# Side-chain replacements in a minibinder for an AraC-like protein

The target is an AraC-like DNA-binding protein from Microbulbifer hydrolyticus, possibly a single domain of it.

Target sequence: MIIDFAKNFDYDVIRNYMHDNIEHACDLLDCTDLSVGEIAFQLGYDDPLYFSRVFKRVIGLSPSSYRDSAYQ

Starting binder, 91 residues: SRVVEELAYAHELEDGSTIIVLIDLLRKEDGSIEPVVNLVLYISANGTKMFKPPGEVEATESKVRVKVNINGREIILIVNIPEETVERAKQ

A model of the two together, with the target as the first chain:
Amino acid sequence: MIIDFAKNFDYDVIRNYMHDNIEHACDLLDCTDLSVGEIAFQLGYDDPLYFSRVFKRVIGLSPSSYRDSAYQ
Amino acid sequence: SRVVEELAYAHELEDGSTIIVLIDLLRKEDGSIEPVVNLVLYISANGTKMFKPPGEVEATESKVRVKVNINGREIILIVNIPEETVERAKQ
């Protein structure tokens, strides 16, 4: 199947969705024992490594480092 | 190289789901534009999935062709970036 895109969409809507998605990841890291891979899958990512890169870009820490810092 | 434009394009499928492609336009040191696919989203009644495009991205300054696998189906996504958008990115 081939899709030709012609319709503009608001990039900021998606940026805000991604930030909210990553904040949800923080809640899961704080409140559950789910692995990073399980969290990535639950939040709609098909690649846990890509999820970790997105998370680090938004939060400044990898998901595992974020979880480790929360036990301070 | 630096990102000078952030673009999003959407397509609604017949089943009501939507594919959205996020594209960053990079301006290289020679002044040329390189479009880069940042993210592909698939929005359906079952939720939203985020795909990193596989390494099969082909691009010119104004056209991007990327192959993604969504729900086991291989889909070729083509984005034609308007010439005025590319020219704006060069300024």

The site spans the target's N-terminal strand and loop (M1 to F9), a helical face bearing Y11, I14 and M18, and the stretch around G44 to Y50. All structures and binding effects here are computed, and only experiments could confirm them. Each step is compared with the working design, the best so far.

## Step 1: I76M + I78N

What follows from replacing two isoleucines in binder strand 7?

Result: Predicted affinity is essentially unchanged, and neither replacement is kept. Both positions retain their backbone hydrogen bonds to the target's N-terminal segment. Binder N78 gives up contact with target I2 but hydrogen-bonds to target D4, possibly an even trade.

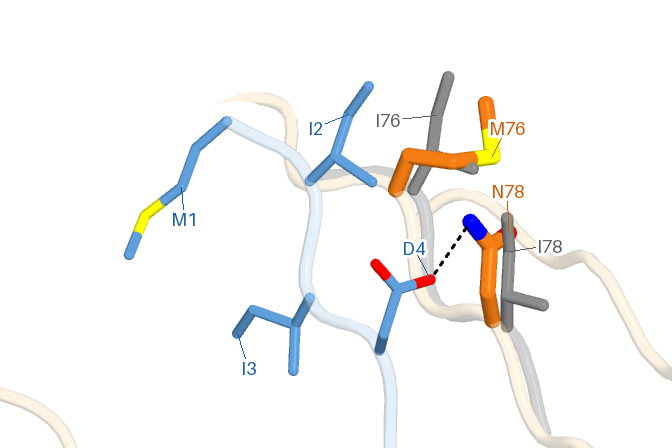
I76M + I78N near target M1, I2, I3 and D4, with old side chains gray, new ones orange and target residues blue. Only one of the repeated predictions is pictured each time, with dashes for its possible hydrogen bonds; the text goes by what most predictions agree on, which may be fewer bonds.

## Step 2: Y9A + I76E

How does the binder fare with alanine in strand 1 and glutamate in strand 7?

Result: The modelled interface deteriorates, so both are dropped. Binder A9 still meets target F5 but loses N8. Binder E76 loses contact with target I2 and the backbone bond to I3. Weaker strand pairing is a plausible cause, though the replacements are not separated.

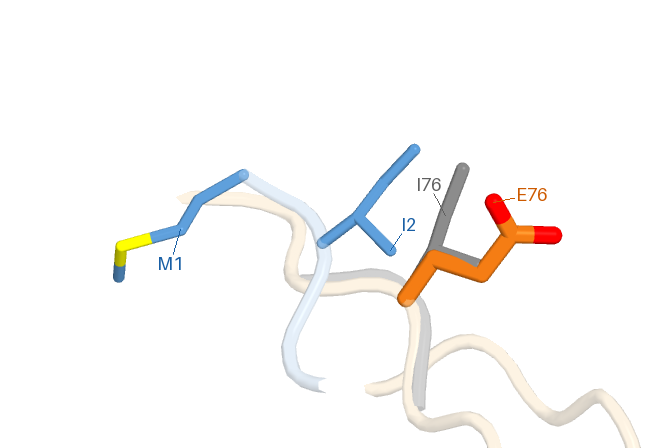
I76E beside target M1 and I2.

## Step 3: I76A + V79I

What if one strand 7 side chain shrinks while another grows?

Result: Predicted affinity holds level, and the working design stays. Binder A76 preserves the backbone bonds and the contact with target I2, while I79 meets target F5 as valine does. Position 76 seems to contribute mainly through its backbone.

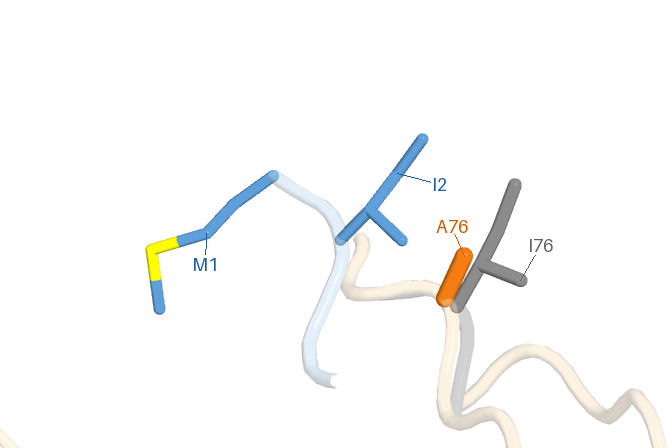
I76A beside target M1 and I2.

## Step 4: E6K

What does reversing this charge in binder strand 1 do?

Result: Predicted affinity is lower, and glutamate stays. Lysine still touches target Y11 but cannot form glutamate's salt bridge with target R15. Binder D24 and N38 also lose their hydrogen bonds to Y11, suggesting that these polar contacts depend on one another.

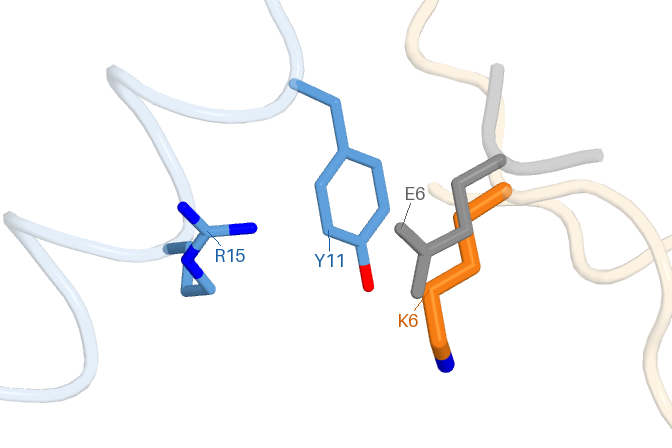
E6K with target Y11 and R15.

## Step 5: E6D + L77W

How do a shorter acid and a larger hydrophobic residue perform together?

Result: The modelled interface deteriorates sharply, and both are discarded. Binder D6 keeps the charge but loses the bridge to target R15, perhaps for lack of reach. Binder W77 exchanges target F5 for A6. The contact of binder I19 with F5 and the hydrogen bonds to target Y11 disappear too. Either replacement could be responsible.

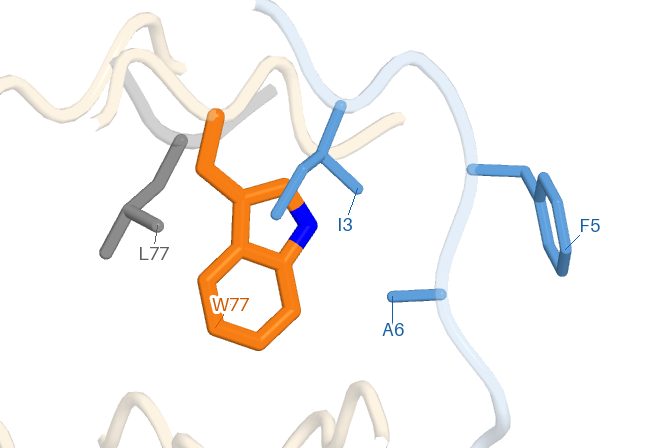
L77W with target I3, F5 and A6.

## Step 6: Y9Q

What happens when glutamine takes the place of this strand 1 tyrosine?

Result: Predicted affinity barely moves, and tyrosine remains. Binder Q9 keeps contact with target F5 and touches K7 instead of N8, so an aromatic ring appears unnecessary here.

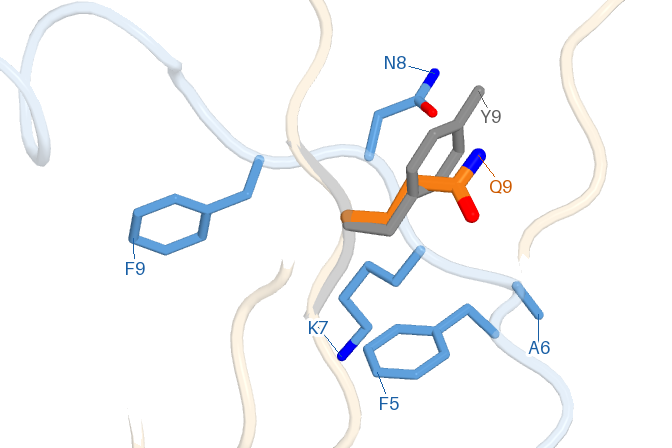
Y9Q beside target F5 through F9.

## Step 7: L39F + E74W

What comes of adding aromatic rings to binder strands 3 and 7?

Result: Predicted affinity is much lower, and neither is adopted. Binder F39 retains target M18 and Y50 and also reaches V54, while position 74 only grazes target M1 before and after. These contacts do not explain the loss, though either ring might cause crowding.

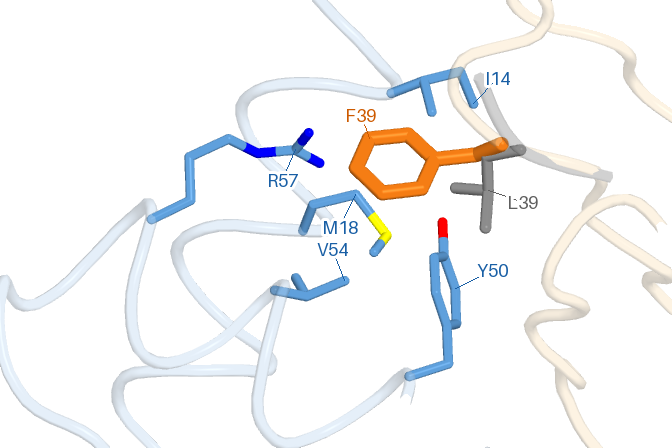
L39F among target I14, M18, Y50, V54 and R57.

## Step 8: E74A

What is the effect of trimming binder E74 to alanine?

Result: The modelled interface is about as good as before, so the working design stands. Both side chains merely brush target M1. The glutamate appears dispensable, although this does not show that tryptophan is harmless.

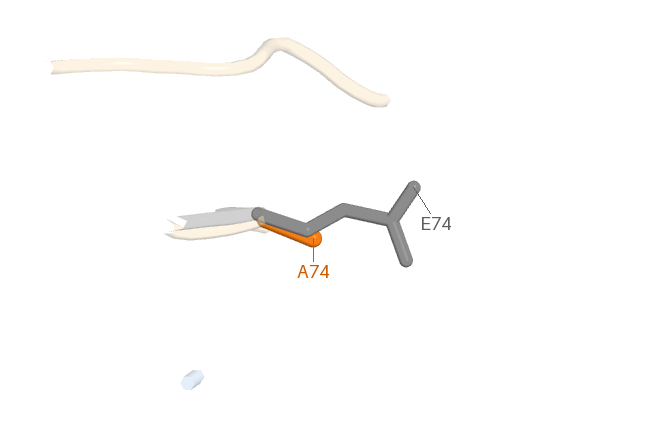
E74A, with no target residue near enough to be drawn.

## Step 9: E6W

How does tryptophan serve at binder position 6?

Result: Predicted affinity is far lower, and the replacement is rejected. The complex cannot be modelled reliably, so new contacts are unknown. Tryptophan lacks the charge that pairs with target R15, and its bulk may fit poorly beside target Y11.

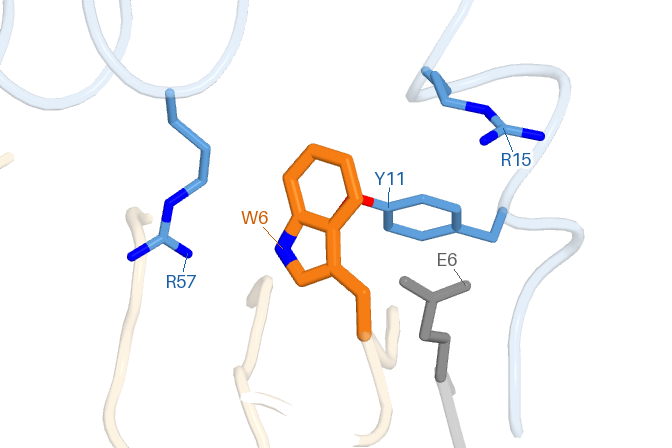
E6W near target Y11, R15 and R57.

## Step 10: D24N

What if an acid in binder strand 2 becomes its amide?

Result: The modelled interface deteriorates, and aspartate is retained. Its hydrogen bond to target Y11 gives way to a marginal contact, probably because an amide accepts the tyrosine's hydrogen less strongly than a carboxylate. A backbone bond gained between binder M50 and target D46 does not compensate.

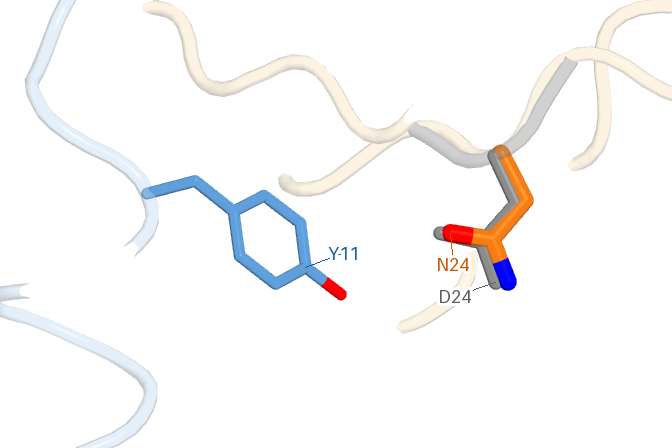
D24N beside target Y11.

## Step 11: T48V

What does exchanging a hydroxyl for a methyl do in binder strand 4?

Result: Predicted affinity is higher, and T48V enters the working design. Both residues lie against target Y17. Valine has nearly threonine's shape, so the likely benefit is a fully nonpolar surface against the ring.

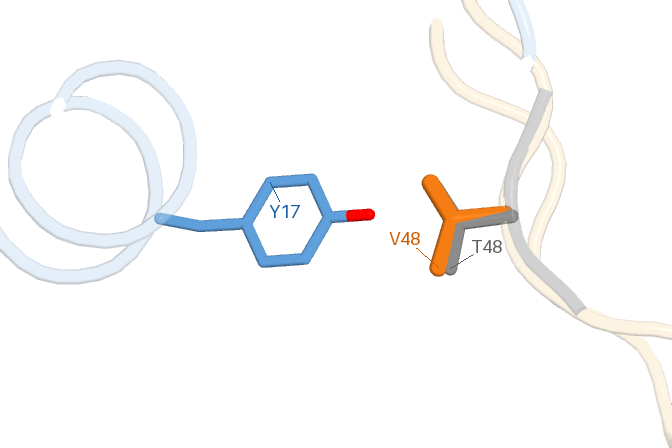
T48V beside target Y17.

## Step 12: E6Q + F51V

How does a neutral amide in strand 1 combine with a smaller residue in strand 4?

Result: The modelled interface deteriorates greatly, and both are set aside. Binder Q6 touches target Y11 but, like K6 and D6, makes no bridge to R15. Binder V51 loses phenylalanine's contact with target D46 and only skims target Y50. The cost cannot be divided between them.

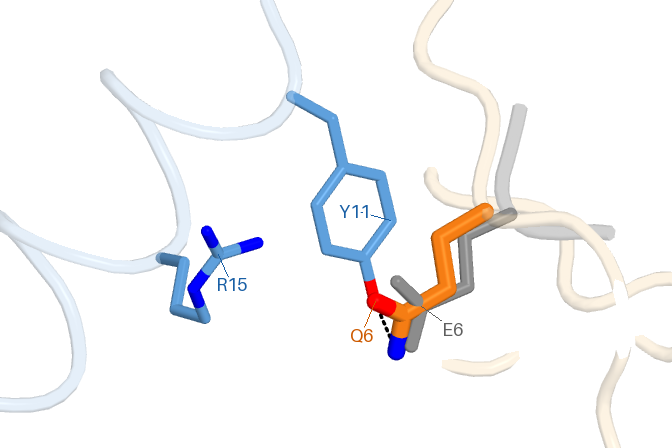
E6Q with target Y11 and R15.

## Step 13: M50I

What follows when this strand 4 methionine becomes isoleucine?

Result: The modelled interface improves, and M50I is carried forward. Binder I50 keeps the contacts with target M18 and Y45 and the backbone bonds to G44 and D46, though it no longer rests against G44. No new contact explains the gain. A stiffer, beta-branched side chain may steady the strand.

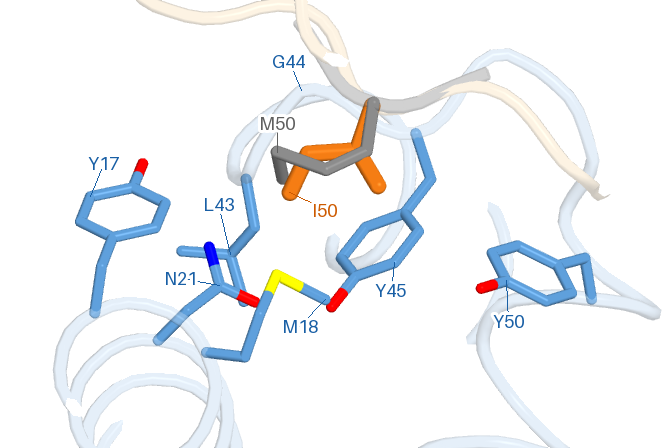
M50I among target Y17, M18, N21, L43, G44, Y45 and Y50.

## Step 14: L39V

What does shortening this leucine in binder strand 3 do?

Result: Predicted affinity stays about the same, and leucine remains. Valine keeps target Y50 but loses M18. Meanwhile binder N38 gains a backbone hydrogen bond to Y50 and binder L41 reaches target Y17, which may offset the loss.

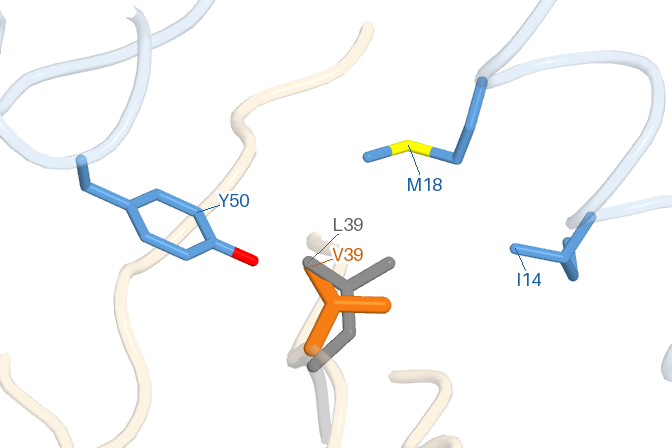
L39V near target I14, M18 and Y50.

## Step 15: I19D + F51Y

What do an acid in strand 2 and an added hydroxyl in strand 4 bring?

Result: Predicted affinity is higher, and both join the working design. Binder D19 still meets target F5, and Y51 still meets target D46. The contact changes lie elsewhere: binder E12 forms a salt bridge with target K7, and binder I75 shifts from target M1 to F5, while a few other contacts lapse. The bridge may help, but neither replacement can be credited alone.

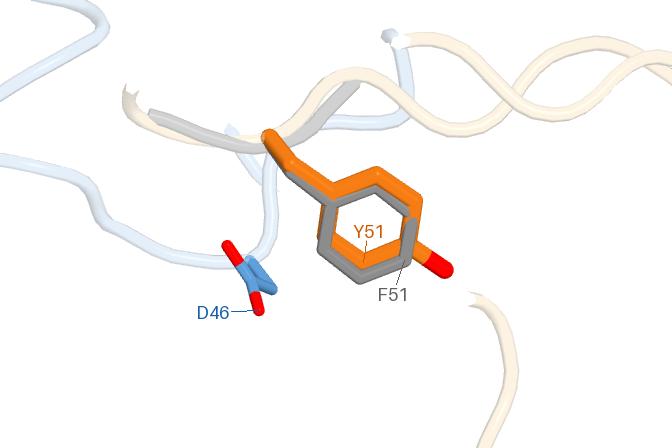
F51Y beside target D46.

## Step 16: K52D + N80Y

How does the binder respond to a charge reversal in a loop and a tyrosine in strand 7?

Result: The modelled interface deteriorates markedly, and neither is kept. In the working design, binder K52 forms a salt bridge with target D47. Aspartate bridges to target R53 instead but sits near the like charge of D47. Binder Y80 makes no lasting contact, where asparagine grazes target D4. Contacts with target F5 and K7 also drop away, so repulsion may be only part of the cause.

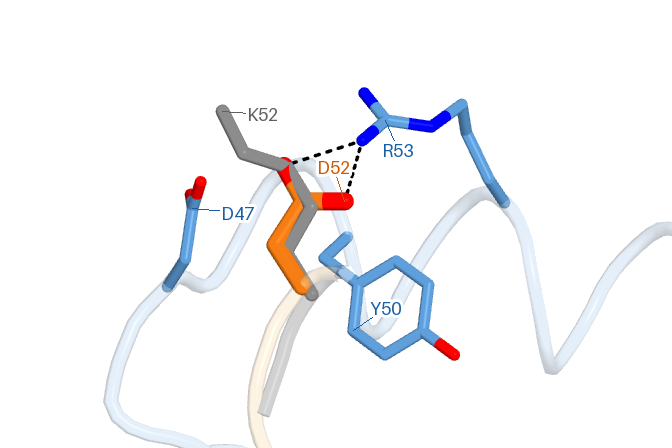
K52D with target D47, Y50 and R53.

## Step 17: L41Q

What happens when this strand 3 leucine becomes glutamine?

Result: Predicted affinity is much lower, and leucine stays. Binder L41 lies against target I14, whereas the glutamine variant yields no trustworthy arrangement of the complex. A polar amide probably suits this hydrophobic patch poorly.

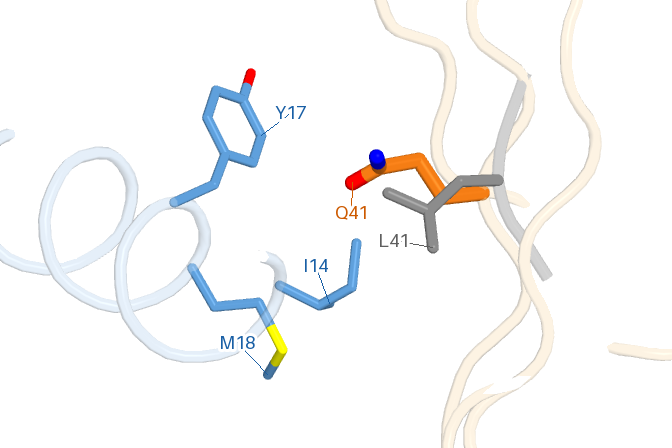
L41Q near target I14, Y17 and M18.

## The final design

The best design carries I19D + T48V + M50I + F51Y. Its predicted affinity is far higher than that of the starting binder, and its interface is modelled with confidence.

Final sequence: SRVVEELAYAHELEDGSTDIVLIDLLRKEDGSIEPVVNLVLYISANGVKIYKPPGEVEATESKVRVKVNINGREIILIVNIPEETVERAKQ

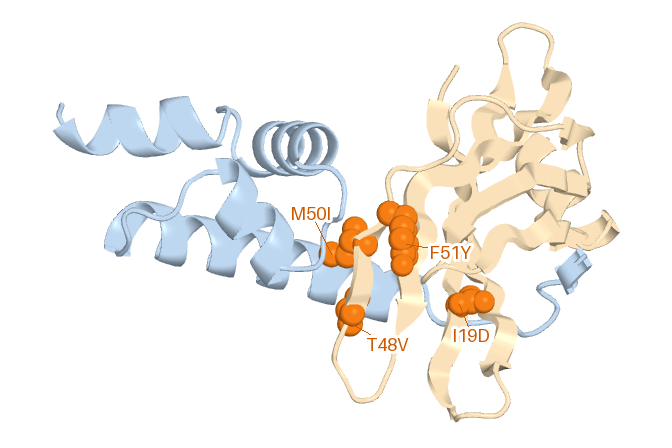
The whole final complex, with the target pale blue, the binder pale orange and side chains that differ from the start as orange spheres.

## What this target wants

The predictions favor a binder whose backbone pairs with the target: positions 76 and 78 with target M1, I3 and F5, positions 8 and 10 with target F9 and K7, and position 50 with target G44.

Against the target's helical face they favor nonpolar side chains of moderate size: leucine at binder 41 for I14, valine at 48 for Y17, and isoleucine at 50 for M18 and Y45. Leucine or valine serves at binder 39.

Among polar contacts, they favor binder E6 for target R15 and binder D24 for target Y11. The best model also pairs binder E12 with target K7 and binder K52 with target D47, and includes D19 and Y51, which are tested only together. Binder positions 9, 74 and 76 accept some smaller side chains without gain.

The predictions argue against replacing binder E6, neutralizing D24 or putting a polar amide at 41. Large rings at 39, 74, 77 or 80, acids at 52 or 76, and valine at 51 also call for caution, though each appears only in an unfavorable pair.